Engineer: The target is a bacterial DUF559 domain-containing protein, and the binder is a nanobody, numbered sequentially along its chain.

Target sequence: MRYRRIRGTTPEIEAAARRLRANLTPAEATLWEALKGKQLDGFKFRCQHPVEQFILDFYCPSYKLVVEIDGEIHRDRQEYDQARTEKLETLGYRVIRFSNDEVIHNLGDVLERIRAQLRSP

Starting nanobody: QVQLVESGGGLVQPGGSLRLSCAASGSTFSVYSYGWYRQAPGEQRESVASMFNDGVTLYADSVKGRFTISRDNAKNTVALQMNSLKPEDTAVYYCHAFDIANKIFTFYWGQGTQVTVSS

A model of the two together, with the target as the first chain:
């Protein structure tokens, strides 16, 4: 294997992020409608944000807070999930995760838990 | 892990055509997305064309209308048809594969094939 990554951002990664923004899952769309436009306490969130080899579901730059909605997890992808979490934490990001069900059916609690992260350093 | 071997490079006059081919082996072909980068001496690699595994394509502005990427799932090959070639297209062309599963990118590269456009 000669080279696993060219550099941080490539046309392929940028195009993938644009495609994801155009085709959000129902849970992603639900949460994005509540976060976009600085609606949550004036904090800016970005949707489907590329960082290194990753595309983050939602990202608040001011707090380096990553919000992820867990879909069905492929059991044969556990190494990828661990590498993702480890890399992001090594880069100084904080990660909070919610299930699709939580976002769809309990959005108010999801937003309060995100707010708690934005108040806590 | 996918292995990639390019072929079809060579010397061609300006205005001519070449068809590059990339044979993929070692993994399930349909899982990956594929593309072509090129690198002229002393320059950084640049994206030329890519095709996602669902068929969506990207092209660099400098090659739109002249180059066409295609894939043949039955033969496990990816091709780059290059028409109306210009001296500026002279470079080593690399086939690459990428995987975007779980919003994580992994890239694999071939060894490259030289394309020279000169009279």
């Amino acid at each position: 294997m000669r080279y696993r990554r060219i550099r941080g951002t490539t046309p392929e990664i940028e195009a993938a992020a644009r495609r994801l923004r155009a085709n959000l899952t129902p849970a992603e769309a639900t949460l994005w409608e509540a976060l976009k436009g600085k609606q949550l306490d004036g904090f800016k969130f970005r949707c489907q944000h590329p960082v290194e080899q990753f595309i983050l579901d939602f990202y608040c730059p001011s707090y380096k807070l990553v919000v992820e909605i867990d879909g069905e997890i492929h059991r044969d992808r556990q190494e990828y999930d661990q590498a993702r979490t480890e890399k992001l934490e090594t880069l100084g990001y904080r990660v909070i995760r919610f299930s699709n069900d939580e976002v769809i059916h309990n959005l108010g609690d999801v937003l309060e838990r995100i707010r708690a992260q934005l108040r806590s350093p | 892990q996918v292995q990639l071997v390019e072929s079809g490079g060579g010397l061609v006059q300006p205005g001519g055509s070449l068809r590059l081919s990339c044979a993929a082996s070692g993994s399930t072909f349909s899982v990956y997305s594929y593309g072509w980068y090129r690198q002229a001496p002393g320059e950084q690699r640049e994206s030329v064309a890519s095709m996602f595994n669902d068929g969506v394509t990207l092209y660099a502005d400098s090659v739109k209308g002249r180059f066409t990427i295609s894939r043949d799932n039955a033969k496990n090959t990816v091709a780059l048809q290059m028409n109306s070639l210009k001296p500026e297209d002279t470079a080593v062309y690399y086939c690459h594969a990428f995987d975007i599963a779980n919003k994580i990118f992994t890239f694999y590269w071939g060894q490259g094939t030289q394309v020279t456009v000169s009279s």

Analyst: Every structure and outcome here is a computed view of the interface, and none is a laboratory measurement.

Engineer: What does I104->K do in the nanobody's CDR3?

Analyst: It ranks about level with the start, which remains the reference. The isoleucine lies against the target's F54 and Y80. Lysine keeps F54 and trades Y80 for Q53, while the binder's N102 gains a hydrogen bond to target R77. Lysine's long carbon stem may stand in for a hydrophobic side chain here.

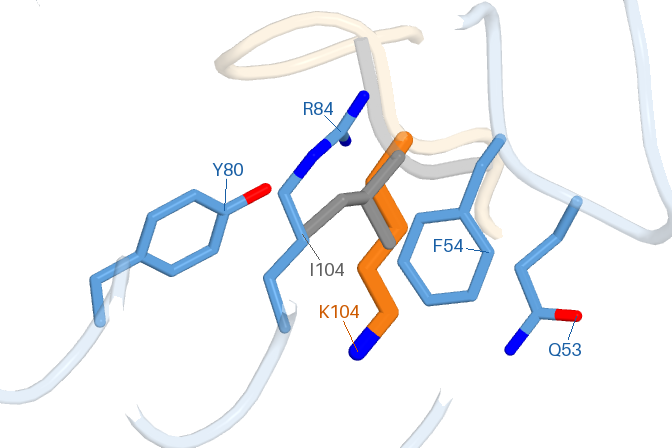
I104->K beside target Q53, F54, Y80 and R84, with the old side chain gray, the new one orange and target residues blue. Each close-up shows one of several predicted models, with close polar atoms joined by dashes; the discussion ignores those that don't recur across predictions.

Engineer: And next door, K103->Y?

Analyst: The predicted effect is strongly negative. The lysine forms salt bridges with the target's E28 and D57, hydrogen-bonds to Q48 and rests against L20 and I55, while its backbone bonds to I55 and R84. Tyrosine has no positive charge to offer those acids, which may be why the mutant cannot be placed reliably.

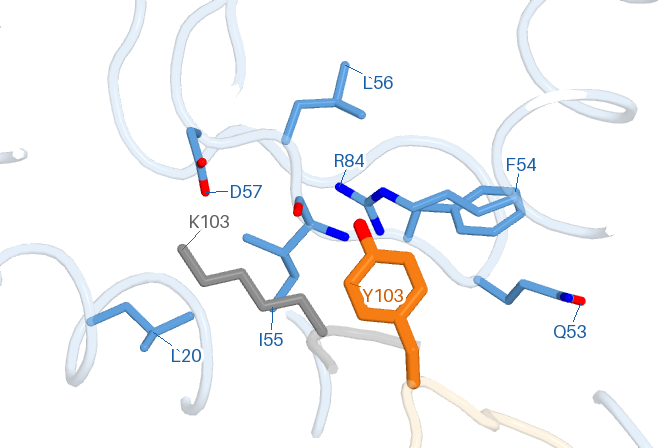
K103->Y laid onto the earlier design's pose, near target L20, I55, D57 and R84.

Engineer: What about removing that side chain with K103->G?

Analyst: That ranks worse than the reference, and the pose is again uncertain. Glycine could in principle make the backbone bonds, but it has nothing to reach the target's E28, D57 or Q48. Since a tiny residue also loses ground, tyrosine's bulk is unlikely to be the whole explanation.

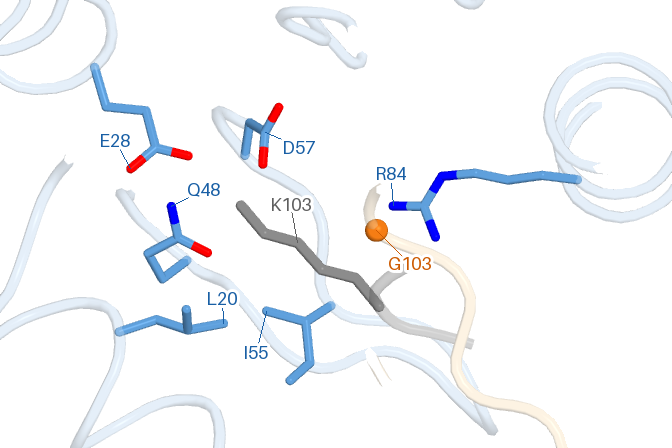
K103->G with target L20, E28, Q48, I55, D57 and R84.

Engineer: How does I104->F fare?

Analyst: It is computed to be favorable and becomes the reference. The ring contacts the target's Q53 and F54, where isoleucine met F54 and Y80. Binder N102 gains a hydrogen bond to target R77, and binder F105 adds one from its backbone to Q53. An aromatic face may suit the strand around F54, though lysine reached the same two residues without benefit, so the contacts only partly explain the gain.

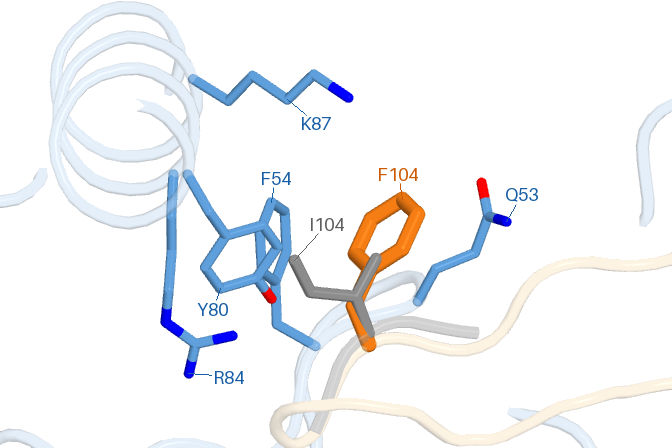
I104->F among target Q53, F54, Y80, R84 and K87.

Engineer: What happens with L58->Y + N102->Y, in CDR2 and CDR3?

Analyst: The pair ranks far worse. Binder L58 touches both P11 and A15 on a target helix, and tyrosine keeps only A15. Y102 stays against the target's R77 and Y80 but lacks the asparagine's hydrogen bond to R77 and its backbone bonds to Y80 and R84. Binder I100 picks up target A16 and L20, while F105 loses its E12 contact and a backbone bond to Q53. The two changes' shares of the loss cannot be separated.

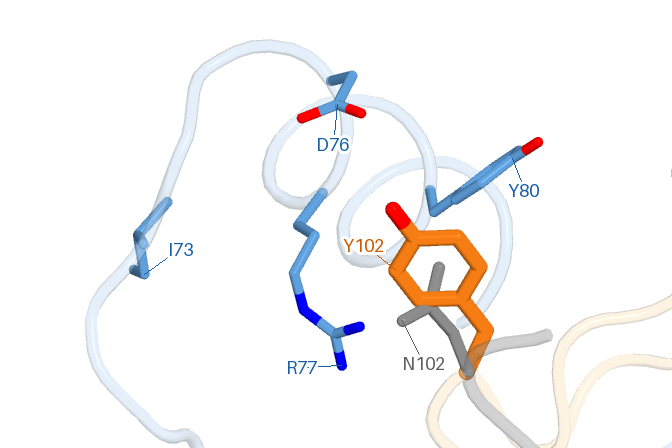
The N102->Y part of the pair, with target I73, D76, R77 and Y80.

Engineer: Is there an effect from F52->Q in CDR2?

Analyst: Yes, a negative one in the predictions. The phenylalanine covers the target's E12, A15 and R19 along one helix face. Glutamine only hydrogen-bonds to R19. The bond from binder S50 to target E12 also goes, as does the contact of F105 with A16. One polar bond seems a poor trade for a broad nonpolar surface.

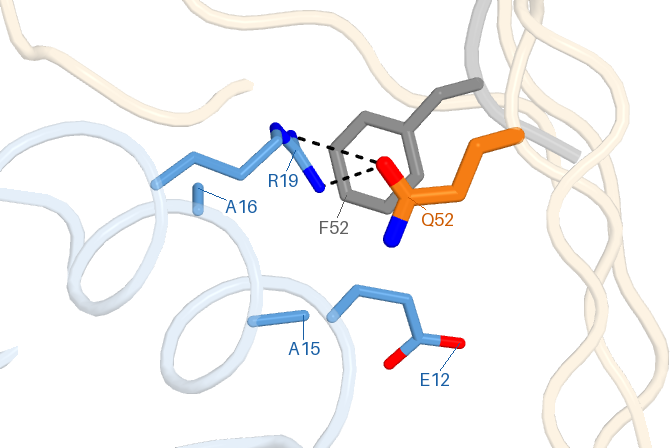
F52->Q facing target E12, A15, A16 and R19.

Engineer: And L58->F on its own?

Analyst: It is computed to be strongly unfavorable. The ring keeps the target's P11 but leaves A15, and the pose shifts. Binder S47 comes off P11, and N102 loses its contact with Y80 and bonds to R77 through its backbone instead of its side chain. New contacts from binder I100 to A16 and L20 do not compensate. The ring may be the wrong shape to bridge P11 and A15.

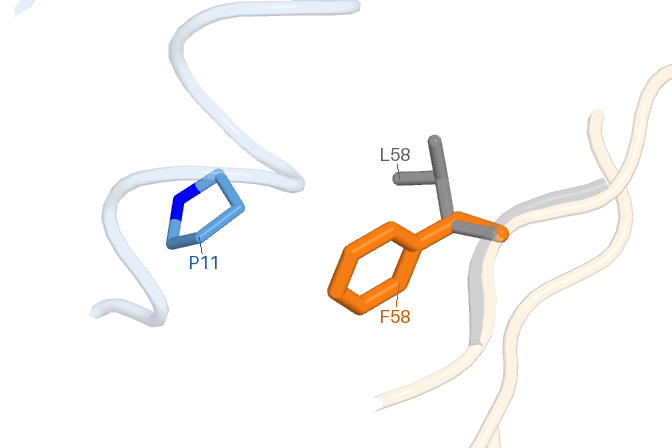
L58->F near target P11, with the old binder laid onto the new pose.

Engineer: Where does N102->F land?

Analyst: The predicted effect is essentially neutral, so the reference stands. Phenylalanine leans on the target's R77 and Y80 and keeps the backbone bond to R84, giving up the hydrogen bonds to R77 and Y80. This position apparently tolerates a ring. That hints that L58->Y hurt the earlier pair, though neither tyrosine appears alone.

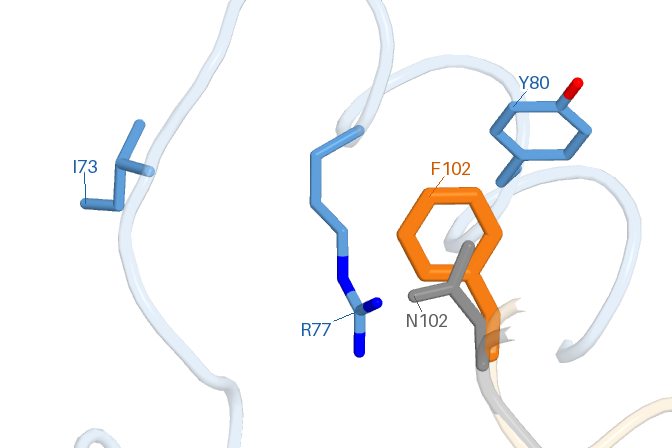
N102->F beside target I73, R77 and Y80.

Engineer: What does F105->I do in CDR3?

Analyst: This mutant ranks better and is carried forward as the reference. Isoleucine keeps the contacts with the target's E12 and I13 and both backbone bonds to Q53. It gives up A16 but now also nestles against Q53, and binder F107 gains contact with T10 and E12. A smaller, branched hydrophobe may fit between the target's helix and strand while letting that nearby ring settle closer.

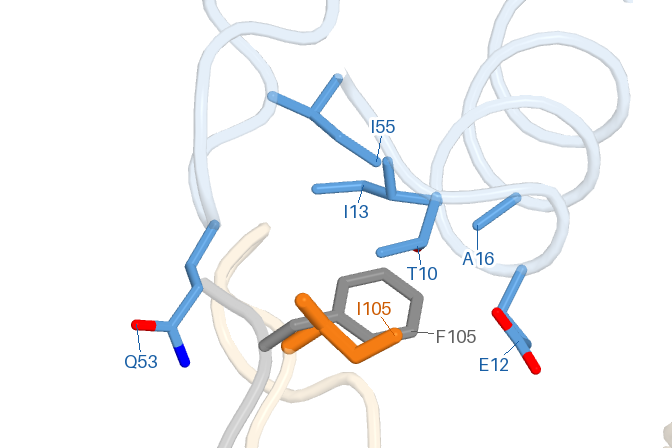
F105->I with target T10, E12, I13, A16, Q53 and I55.

Engineer: Back in CDR2, how about L58->V?

Analyst: The predictions show a large negative effect. Valine only grazes the target's P11 and A15, both of which leucine contacts well, and binder F107 loses T10. Valine is probably too short. With the aromatic result, this suggests a site that is particular about size and shape, where hydrophobicity alone is not enough.

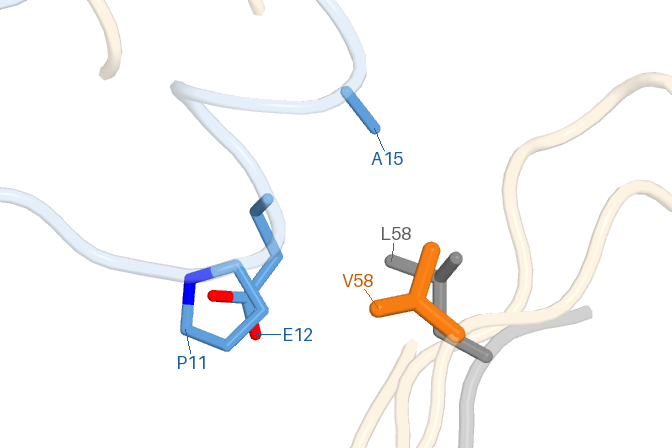
L58->V opposite target P11, E12 and A15.

Engineer: What comes of K103->F?

Analyst: It ranks far below the reference. No dependable pose emerges, so there are no new contacts to read. Phenylalanine might suit the target's L20 and I55, but it cannot replace the lysine's salt bridges to E28 and D57 or its hydrogen bond to Q48.

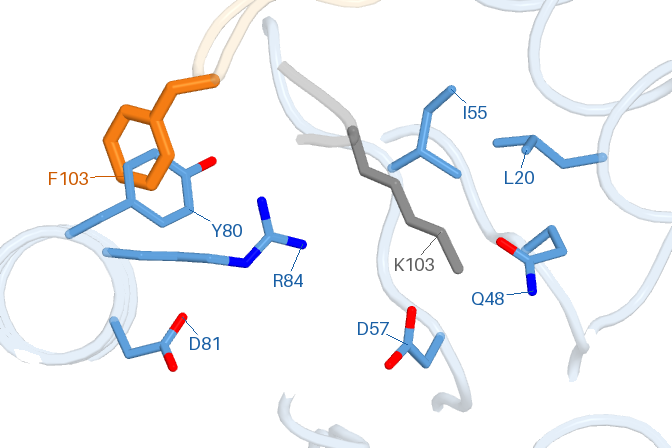
K103->F laid onto the earlier design's pose, with target L20, Q48, I55, D57, Y80, D81 and R84.

Engineer: And F52->R?

Analyst: That is computed to be highly unfavorable, and the binder's position becomes unclear. Arginine could in principle pair with the target's E12, but it would also bring positive charge near R19 and remove the ring that covers A15. As with glutamine, losing that nonpolar cover is a plausible cause.

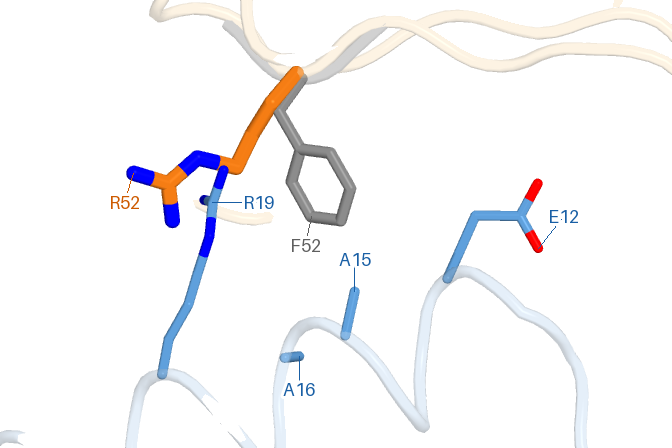
F52->R laid onto the earlier design's pose, with target E12, A15, A16 and R19.

Engineer: What about F104->I + I105->S?

Analyst: Together they rank much worse. I104 touches the target's F54 but not Q53. S105 keeps its backbone pairing with Q53, yet loses the other bond to it and the side-chain contacts with E12, I13 and Q53. Binder N102 drops its bond to target R84, while V56 gains contact with R19. The first change undoes an earlier gain and the second strips away hydrophobic surface, so both may contribute.

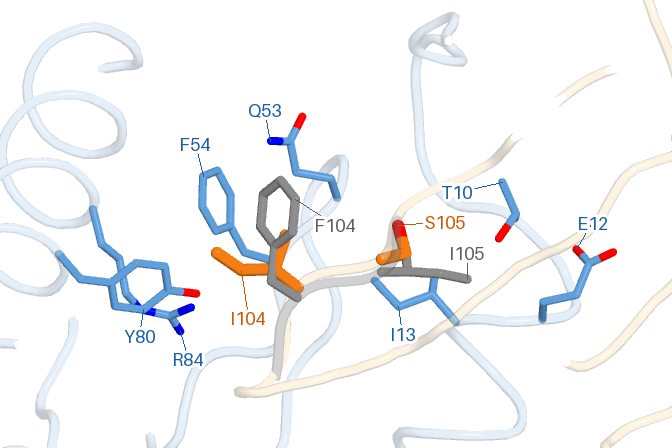
F104->I + I105->S with target T10, E12, I13, Q53, F54, Y80 and R84.

Engineer: How does S50->K + F52->E come out in CDR2?

Analyst: The predicted effect is heavily negative, with no trustworthy placement of the binder. In the reference, S50 hydrogen-bonds to the target's E12 and F52 covers the adjoining helix. Lysine near E12 and glutamate near R19 look complementary on paper, but lysine may not fit the serine's space, and glutamate removes the ring. Either change could be responsible, or both.

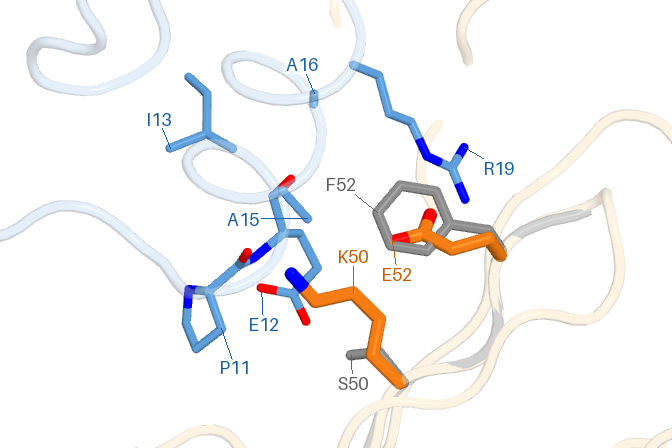
S50->K + F52->E laid onto the earlier design's pose, with target P11, E12, I13, A15, A16 and R19.

Engineer: And H96->N + F107->Y, both in CDR3?

Analyst: The combination is computed to be favorable and takes over as the reference. H96 only brushes the target's E12, and N96 makes no lasting target contact. F107 rests against T10 and E12, whereas Y107 stays against T10 and hydrogen-bonds to both. The binder's framework S47 also gains a bond to E12. Tyrosine's hydroxyl plausibly suits these polar partners, but the gain can only be assigned to the pair.

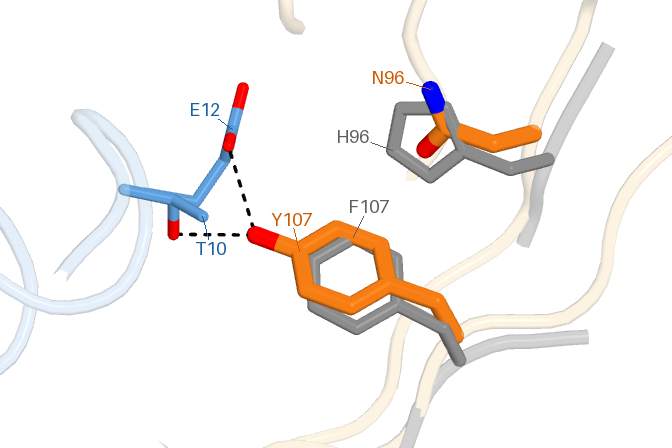
F107->Y + H96->N near target T10 and E12.

Engineer: What does reversing the charge with K103->D do?

Analyst: The mutant ranks far worse. Aspartate retains the backbone bonds to the target's I55 and R84 and still touches I55. It loses L20, the Q48 hydrogen bond and both salt bridges, and it puts negative charge close to D57. Backbone bonding alone appears insufficient, and repulsion probably adds to the cost.

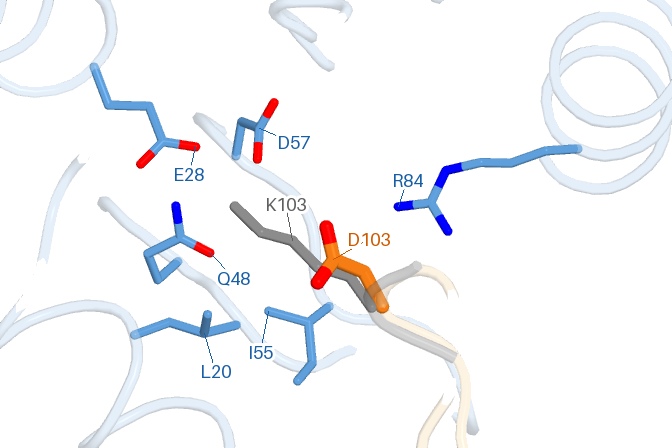
K103->D with target L20, E28, Q48, I55, D57 and R84.

Engineer: What about L58->I + K103->V?

Analyst: They are computed to be very unfavorable, and the pose is unresolved. Valine cannot make the lysine's salt bridges to the target's E28 and D57. Isoleucine branches closer to the backbone than leucine and may meet P11 and A15 differently. Other changes at both positions rank worse, so neither can be singled out.

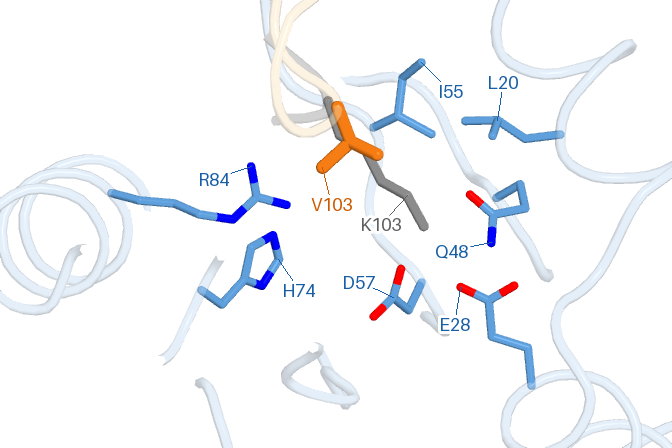
The K103->V part of the pair, with target L20, E28, Q48, I55, D57, H74 and R84.

Engineer: Which design comes out best overall?

Analyst: The one carrying H96->N + I104->F + F105->I + F107->Y. It ranks far better than the start and has a confidently predicted interface, though whether it really binds is unknown.

Final nanobody: QVQLVESGGGLVQPGGSLRLSCAASGSTFSVYSYGWYRQAPGEQRESVASMFNDGVTLYADSVKGRFTISRDNAKNTVALQMNSLKPEDTAVYYCNAFDIANKFITYYWGQGTQVTVSS

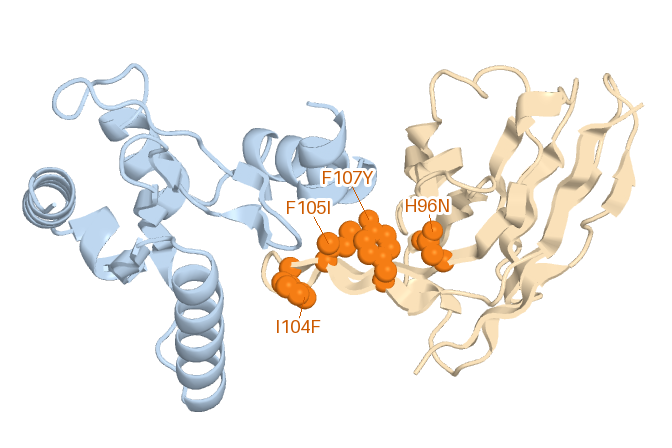
The final complex, with the target pale blue, the binder pale orange and side chains that differ from the start as orange spheres.

Engineer: So what does this target want from a binder?

Analyst: The predictions favor lysine at binder position 103, long enough to pass the target's L20 and I55 and positively charged to meet E28 and D57. Beside it, they favor an aromatic residue at 104 against Q53 and F54, and a compact hydrophobe at 105 against E12 and I13, with backbone bonds to the target's strand. Position 102 accepts asparagine or phenylalanine.

On the target's helix, they favor the binder's F52 over E12, A15 and R19, and L58 across P11 and A15. Binder D54 forms a salt bridge with R19, although it is never varied. Target E12 is ringed by hydrogen bonds from the binder's Y37, S47, S50 and Y107, the last favored in combination with N96.

The predictions argue against neutral or acidic residues at 103, polar or charged replacements at 52, and shorter or aromatic side chains at 58. Serine at 105 and lysine at 50 are also suspect, but each appears only alongside another change.